# A minibinder for Bacteroidota acylphosphatase

The target is an acylphosphatase from Bacteroidota, a small enzyme that hydrolyzes acyl phosphates. The site spans two helices and their neighboring loops, where nonpolar and charged side chains mix.

Target sequence: MTKNIIIRVYGRVQGVGFRYYTREMAIKSGITGYVSNEADGSVYIEAEGAQEQLDVFIRLCKEGPARAIVTDFRKFEGTLMNYSSFRIK

Starting binder, 89 residues: NPDDSLDTPEDIKALRKLTKAIAKALGVKLSEKLVNFFVSIFRLFGANGLQKAIEFITSVLKDSPFFDRAGDEDGYGYDYDYDYYDDDQ

This is the structural model for those sequences.
Amino acid sequence: MTKNIIIRVYGRVQGVGFRYYTREMAIKSGITGYVSNEADGSVYIEAEGAQEQLDVFIRLCKEGPARAIVTDFRKFEGTLMNYSSFRIK
Amino acid sequence: NPDDSLDTPEDIKALRKLTKAIAKALGVKLSEKLVNFFVSIFRLFGANGLQKAIEFITSVLKDSPFFDRAGDEDGYGYDYDYDYYDDDQ
Repeated sequence: MTKNIIIRVYGRVQGVGFRYYTREMAIKSGITGYVSNEADGSVYIEAEGAQEQLDVFIRLCKEGPARAIVTDFRKFEGTLMNYSSFRIK
Repeated sequence: NPDDSLDTPEDIKALRKLTKAIAKALGVKLSEKLVNFFVSIFRLFGANGLQKAIEFITSVLKDSPFFDRAGDEDGYGYDYDYDYYDDDQ
């Protein structure tokens, strides 16, 4: 079953290639959705996929790229949007 | 996660060894934190998904600019001049 989740990532997560990393990891794990930088310095992600793919993707996002420091990671159930790709916004 | 978990000390030791072997074969330098991270990915796939996990982790490490290479100590070994890198001012 396809699920939608919302993720907010806090820490040193902008200016470190996080959105590029997120898109590449989404592609590799079969996830659609999008990632954006928020005005408060956080990274916002919507992700859609099967639960097992999402579980992998969540761990990849929580790790982040080498230059990132993730200090807080929040995950919520979202509404299915039927994204056809994964975009950086 | 489910009934095919890889949670014993022997399983974890074997998964650490496998992770390090993959990284060595690809010329990727992994810290202990990253080794443990990829072990956690193997454990998500479970024993029944081990071949798929190897393929996935190989694809993450082989083609990704987000992990240090053997011989590199900082971001110098990666090309971050994509659009996404420039978004991080």

Every structure and binding outcome here comes from computation, not measurement. Each step makes swaps in the baseline, the best design so far. Target residues are marked as such, and all others belong to the binder.

## Binder helices 2 and 3 and the tail

Step 1. I41, in helix 2, rests against target R59, while D74, in the long tail loop, has no stable contact. In what direction, if any, would I41E/D74R move binding to the target?

Prediction: Downward. The variant cannot be placed reliably on the target. Putting a charge at a nonpolar contact is the likelier cause, though D74R may contribute.

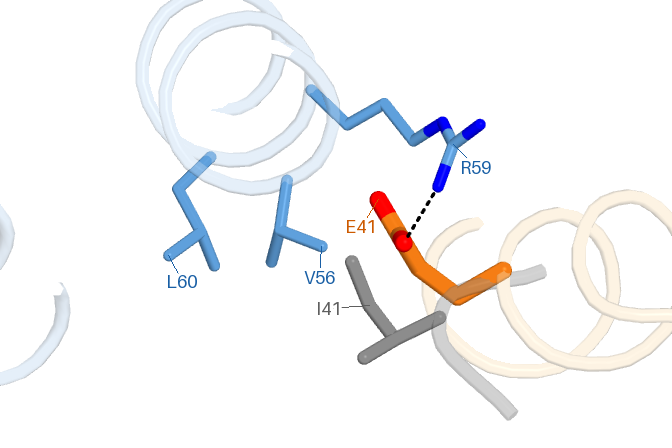
I41E near target V56, R59 and L60, with the old side chain gray, the new one orange and target residues blue. Here and below, any dashes link polar atoms that lie close in one sampled model; the text goes by what most predictions agree on, which may be fewer bonds.

Step 2. Neither D74 nor Y84, both in the tail, keeps hold of the target. What's the binding outcome of D74N/Y84A?

Prediction: No meaningful shift. The binder repositions, but both new residues remain unengaged, suggesting that these side chains matter little. The baseline stays.

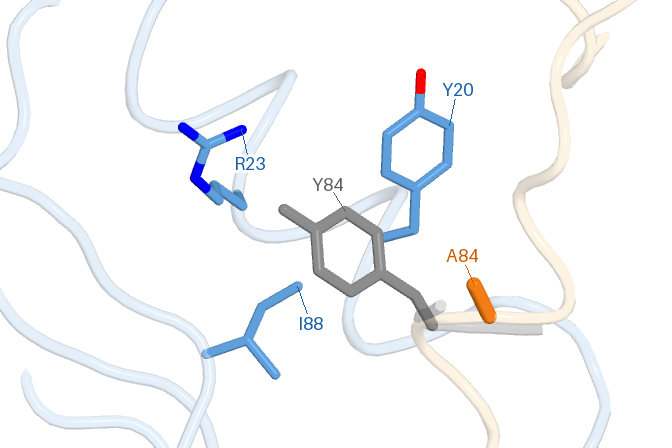
Y84A with target Y20, R23 and I88.

Step 3. Loop residue F66 nestles among target Y20, Y21, E24, M25 and P65. Does F66H compromise recognition of the target?

Prediction: Yes, recognition is compromised. No dependable bound arrangement emerges. Histidine's smaller, more polar ring probably suits this largely nonpolar patch less well.

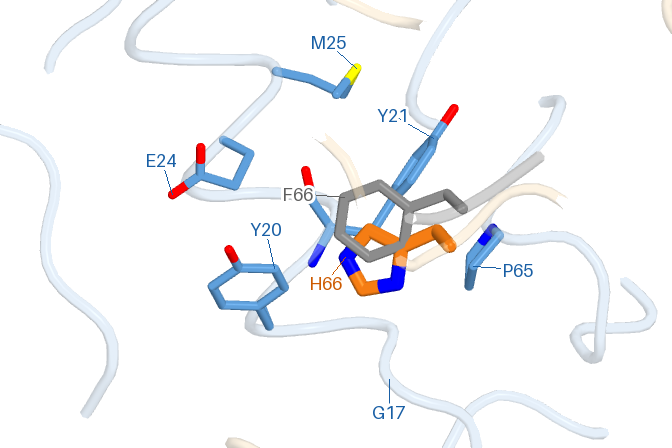
F66H among target G17, Y20, Y21, E24, M25 and P65.

Step 4. K33, in helix 2, grazes target E63. Tail residue D87 lies against target R19, making a salt bridge and a backbone hydrogen bond. Which way, if any, would K33M/D87P move binding?

Prediction: Downward. The binder's placement becomes uncertain. Proline cannot form the salt bridge and restricts the backbone, but losing the charge at position 33 could also matter.

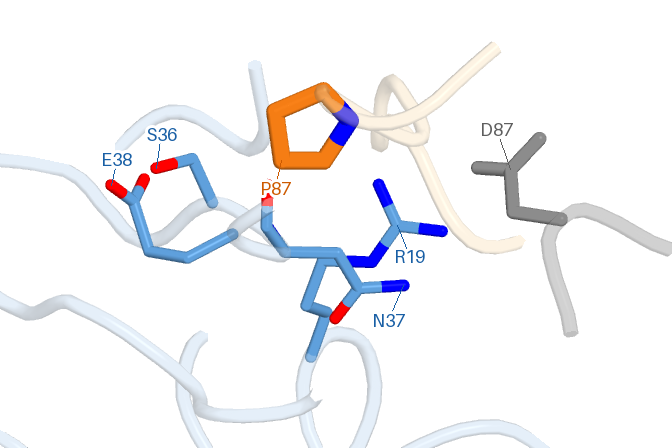
D87P, overlaid on the earlier pose, with target R19, S36, N37 and E38.

Step 5. F66 covers the patch around target Y20 and Y21, whereas Y84 has no regular partner. What's the binding outcome of F66L/Y84H?

Prediction: A reduction. No reliable complex is modelled. Since position 84 tolerates alanine in step 2, leucine is the main suspect: the patch may need a broad aromatic ring as well as hydrophobicity.

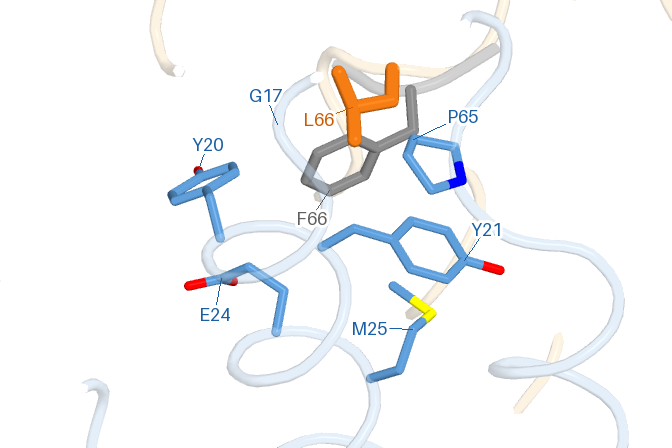
F66L among target G17, Y20, Y21, E24, M25 and P65.

Step 6. V60, in helix 3, leans on target M25, and tail residue G75 brushes target R67. Does V60E/G75Y compromise recognition?

Prediction: Yes, recognition suffers. The new contacts are uncertain. A carboxylate probably fits poorly against methionine, although replacing a flexible glycine may carry its own cost.

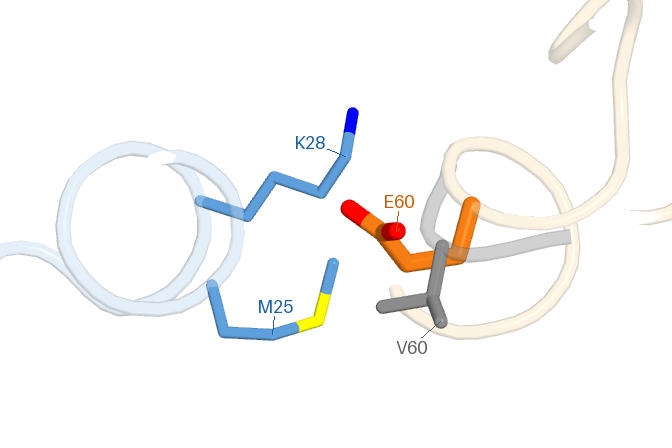
V60E, overlaid on the earlier pose, with target M25 and K28.

Step 7. I41 meets target R59, while loop residue D63 makes no lasting contact. In what direction, if any, would I41W/D63N move binding?

Prediction: Downward. The binder finds no convincing position. Tryptophan is hydrophobic but may be too bulky here, though its effect is not separated from that of D63N.

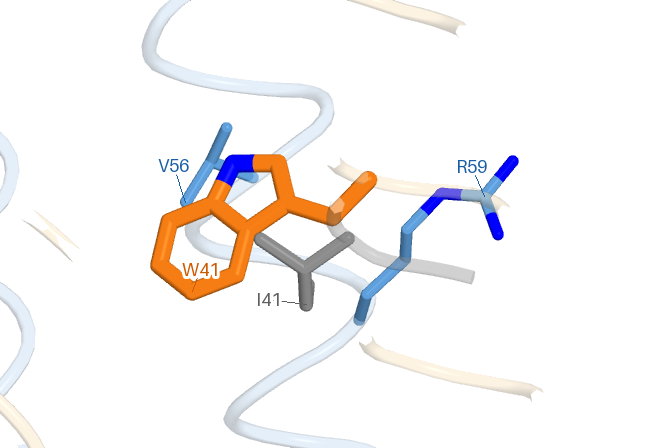
I41W beside target V56 and R59.

Step 8. L44, in helix 2, presses against target D55, V56 and R59, and tail residue Y82 skims target Y20. What's the binding outcome of L44W/Y82L?

Prediction: A reduction. The modelled complex is unreliable. A large indole may crowd the meeting of the helices, but either swap could be responsible.

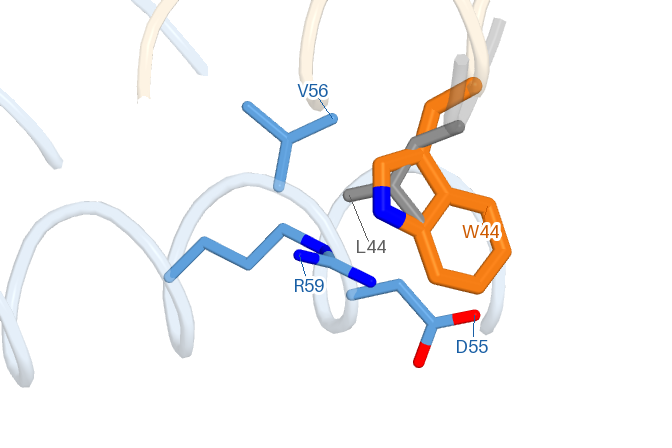
L44W beside target D55, V56 and R59.

## Around target E63

Step 9. The baseline is still the starting design, where K33 only brushes target E63 and tail residue D86 has no consistent contact. Does K33R/D86Y compromise recognition?

Prediction: No, recognition improves, and both swaps enter the baseline. The binder shifts, and R33 forms a salt bridge with target E63, while Y86 has no steady partner. Arginine's reach and broad charged group plausibly explain the gain, though neither swap is tested alone.

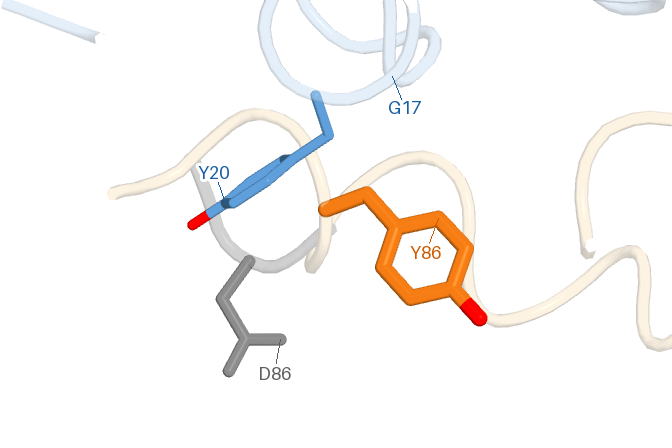
D86Y, with the two binders overlaid, near target G17 and Y20.

Step 10. L34, in helix 2, lies against target E63, and loop residue D68 has no stable contact. Which way, if any, would L34H/D68P move binding?

Prediction: Upward, and both swaps carry forward. H34 only grazes target E63, and P68 remains unengaged. Elsewhere, S40 gains a hydrogen bond to target R59, and F66 loses contact with target P65. These contacts do not clearly explain the gain, though proline might steady the loop.

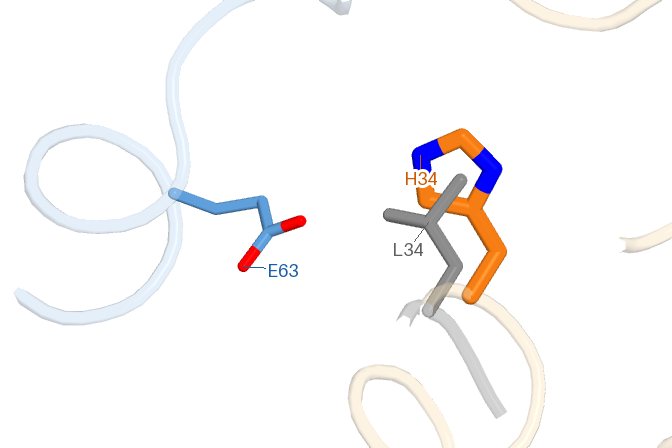
L34H beside target E63.

Step 11. R33 pairs with target E63, while tail residue Y80 lightly touches target R67. What's the binding outcome of R33I/Y80E?

Prediction: A large reduction. No trustworthy placement remains. Short, uncharged isoleucine cannot keep the salt bridge, which probably matters more than the marginal contact of Y80.

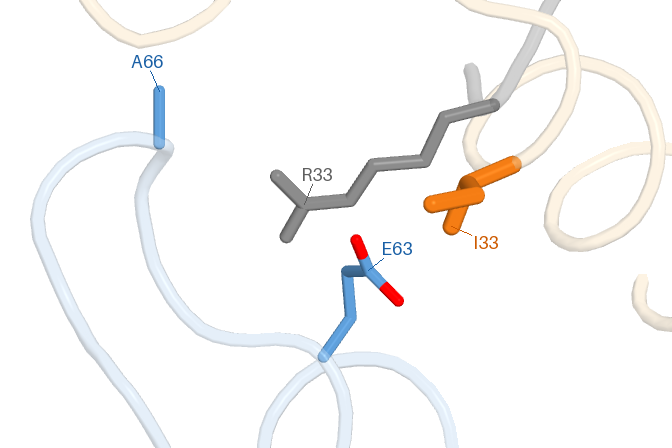
R33I near target E63 and A66.

## Target V56 and the loops beside the site

Step 12. F45, in helix 2, sits against target V56. Does F45V compromise recognition?

Prediction: Yes, severely. V45 scarcely reaches target V56, and tail residue D83 loses its packing against target V16. Valine seems too short to cover this nonpolar spot.

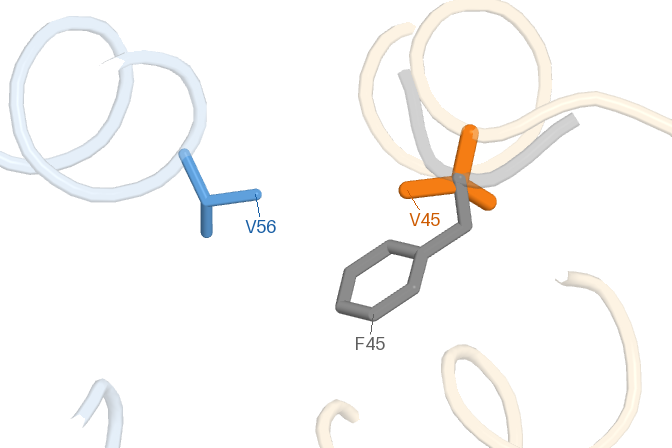
F45V beside target V56.

Step 13. Y80 skims target R67. D83 forms a salt bridge with that arginine, touches target V16 and hydrogen-bonds to the backbone of target G17. In what direction, if any, would Y80E/D83K move binding?

Prediction: No direction; it stays about level, and the baseline is unchanged. Neither new residue holds the target, and Y82 leaves target Y20. However, H34, F66 and Y78 gain contacts with target A66, P65 and R67, respectively, which may compensate. Tolerance of Y80E here also points to R33I as the problem in step 11.

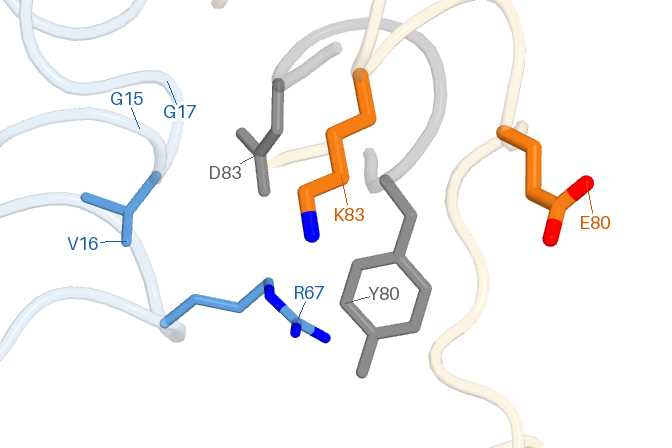
Y80E/D83K with target G15, V16, G17 and R67.

## The faces of the target helices

Step 14. In the current baseline, V60 contacts target M25 and K28. What's the binding outcome of V60D?

Prediction: A large reduction. The binder has no well-defined placement. Together with step 6, this suggests that the position needs nonpolar contact, even with a lysine nearby to attract an acid.

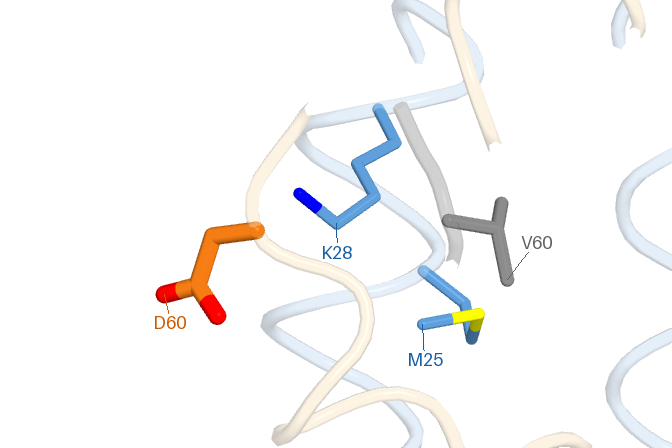
V60D, overlaid on the earlier pose, with target M25 and K28.

Step 15. F37, in helix 2, lies across target R59, L60 and E63. Does F37M compromise recognition?

Prediction: No, recognition improves greatly, and the swap joins the baseline. M37 keeps the same partners. R33 gains hydrogen bonds to the backbone of target P65 and A68, and H34 to that of target G64, while F66 loses contact with target M25. Slimmer, more flexible methionine may let its neighbors settle against the target loop.

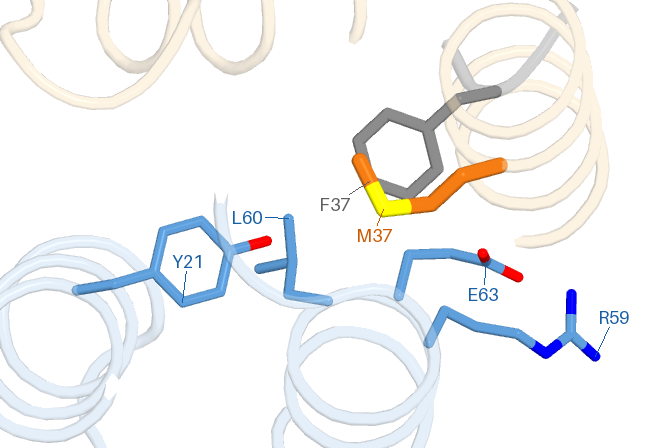
F37M among target Y21, R59, L60 and E63.

Step 16. I41 now fits against target V56, R59 and L60. Which way, if any, would I41R move binding?

Prediction: Sharply downward. No credible bound arrangement emerges. Arginine probably crowds a nonpolar spot and repels target R59. With steps 1 and 7, this suggests a need for moderate size and no charge.

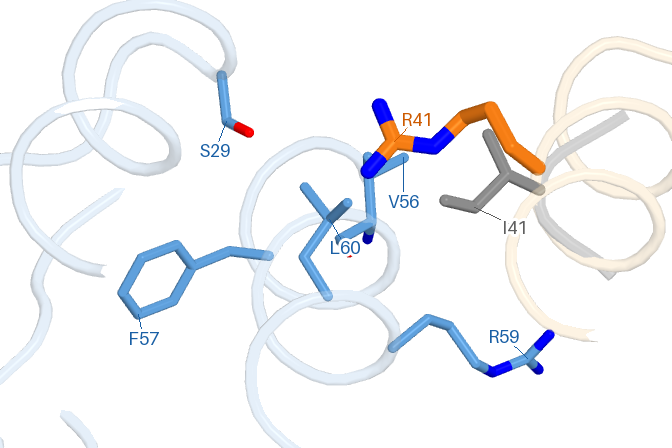
I41R, overlaid on the earlier pose, with target S29, V56, F57, R59 and L60.

## The whole interface

The best design carries K33R/L34H/F37M/D68P/D86Y. It is predicted to bind far better than the start, with a confidently modelled interface.

Final sequence: NPDDSLDTPEDIKALRKLTKAIAKALGVKLSERHVNMFVSIFRLFGANGLQKAIEFITSVLKDSPFFPRAGDEDGYGYDYDYDYYYDDQ

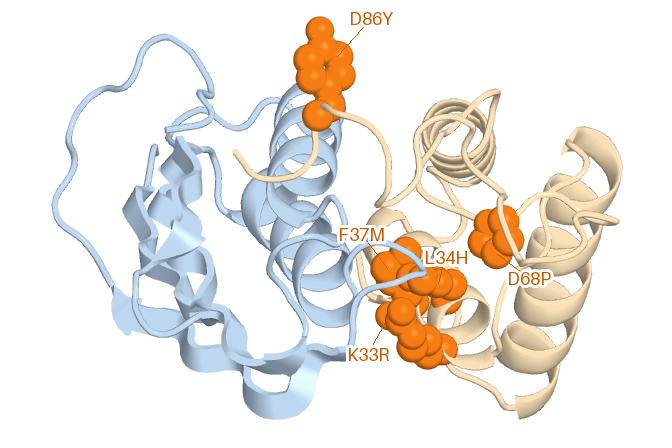
The final complex, with the target pale blue, the binder pale orange and side chains that differ from the start as orange spheres.

The predictions favor a closely fitted nonpolar face against target V56, R59 and L60: flexible methionine at 37, isoleucine at 41 and probably leucine at 44. They also favor phenylalanine over valine at 45, although F45 is not among the final contacts. Along the target's other helix, they prefer nonpolar V60 on target M25 and aromatic F66 against target Y20 and Y21. F56 spans both helices but is never varied.

At the edge, the predictions favor arginine at 33, reaching target E63 and the adjoining loop backbone, which H34 also engages. The tail appears more forgiving, although an acid near target R19, finally D88, may be worth keeping. The predictions argue against charge or extra bulk at 41, acids at 60, tryptophan at 44, smaller side chains at 45 or 66, and nonpolar replacements at 33.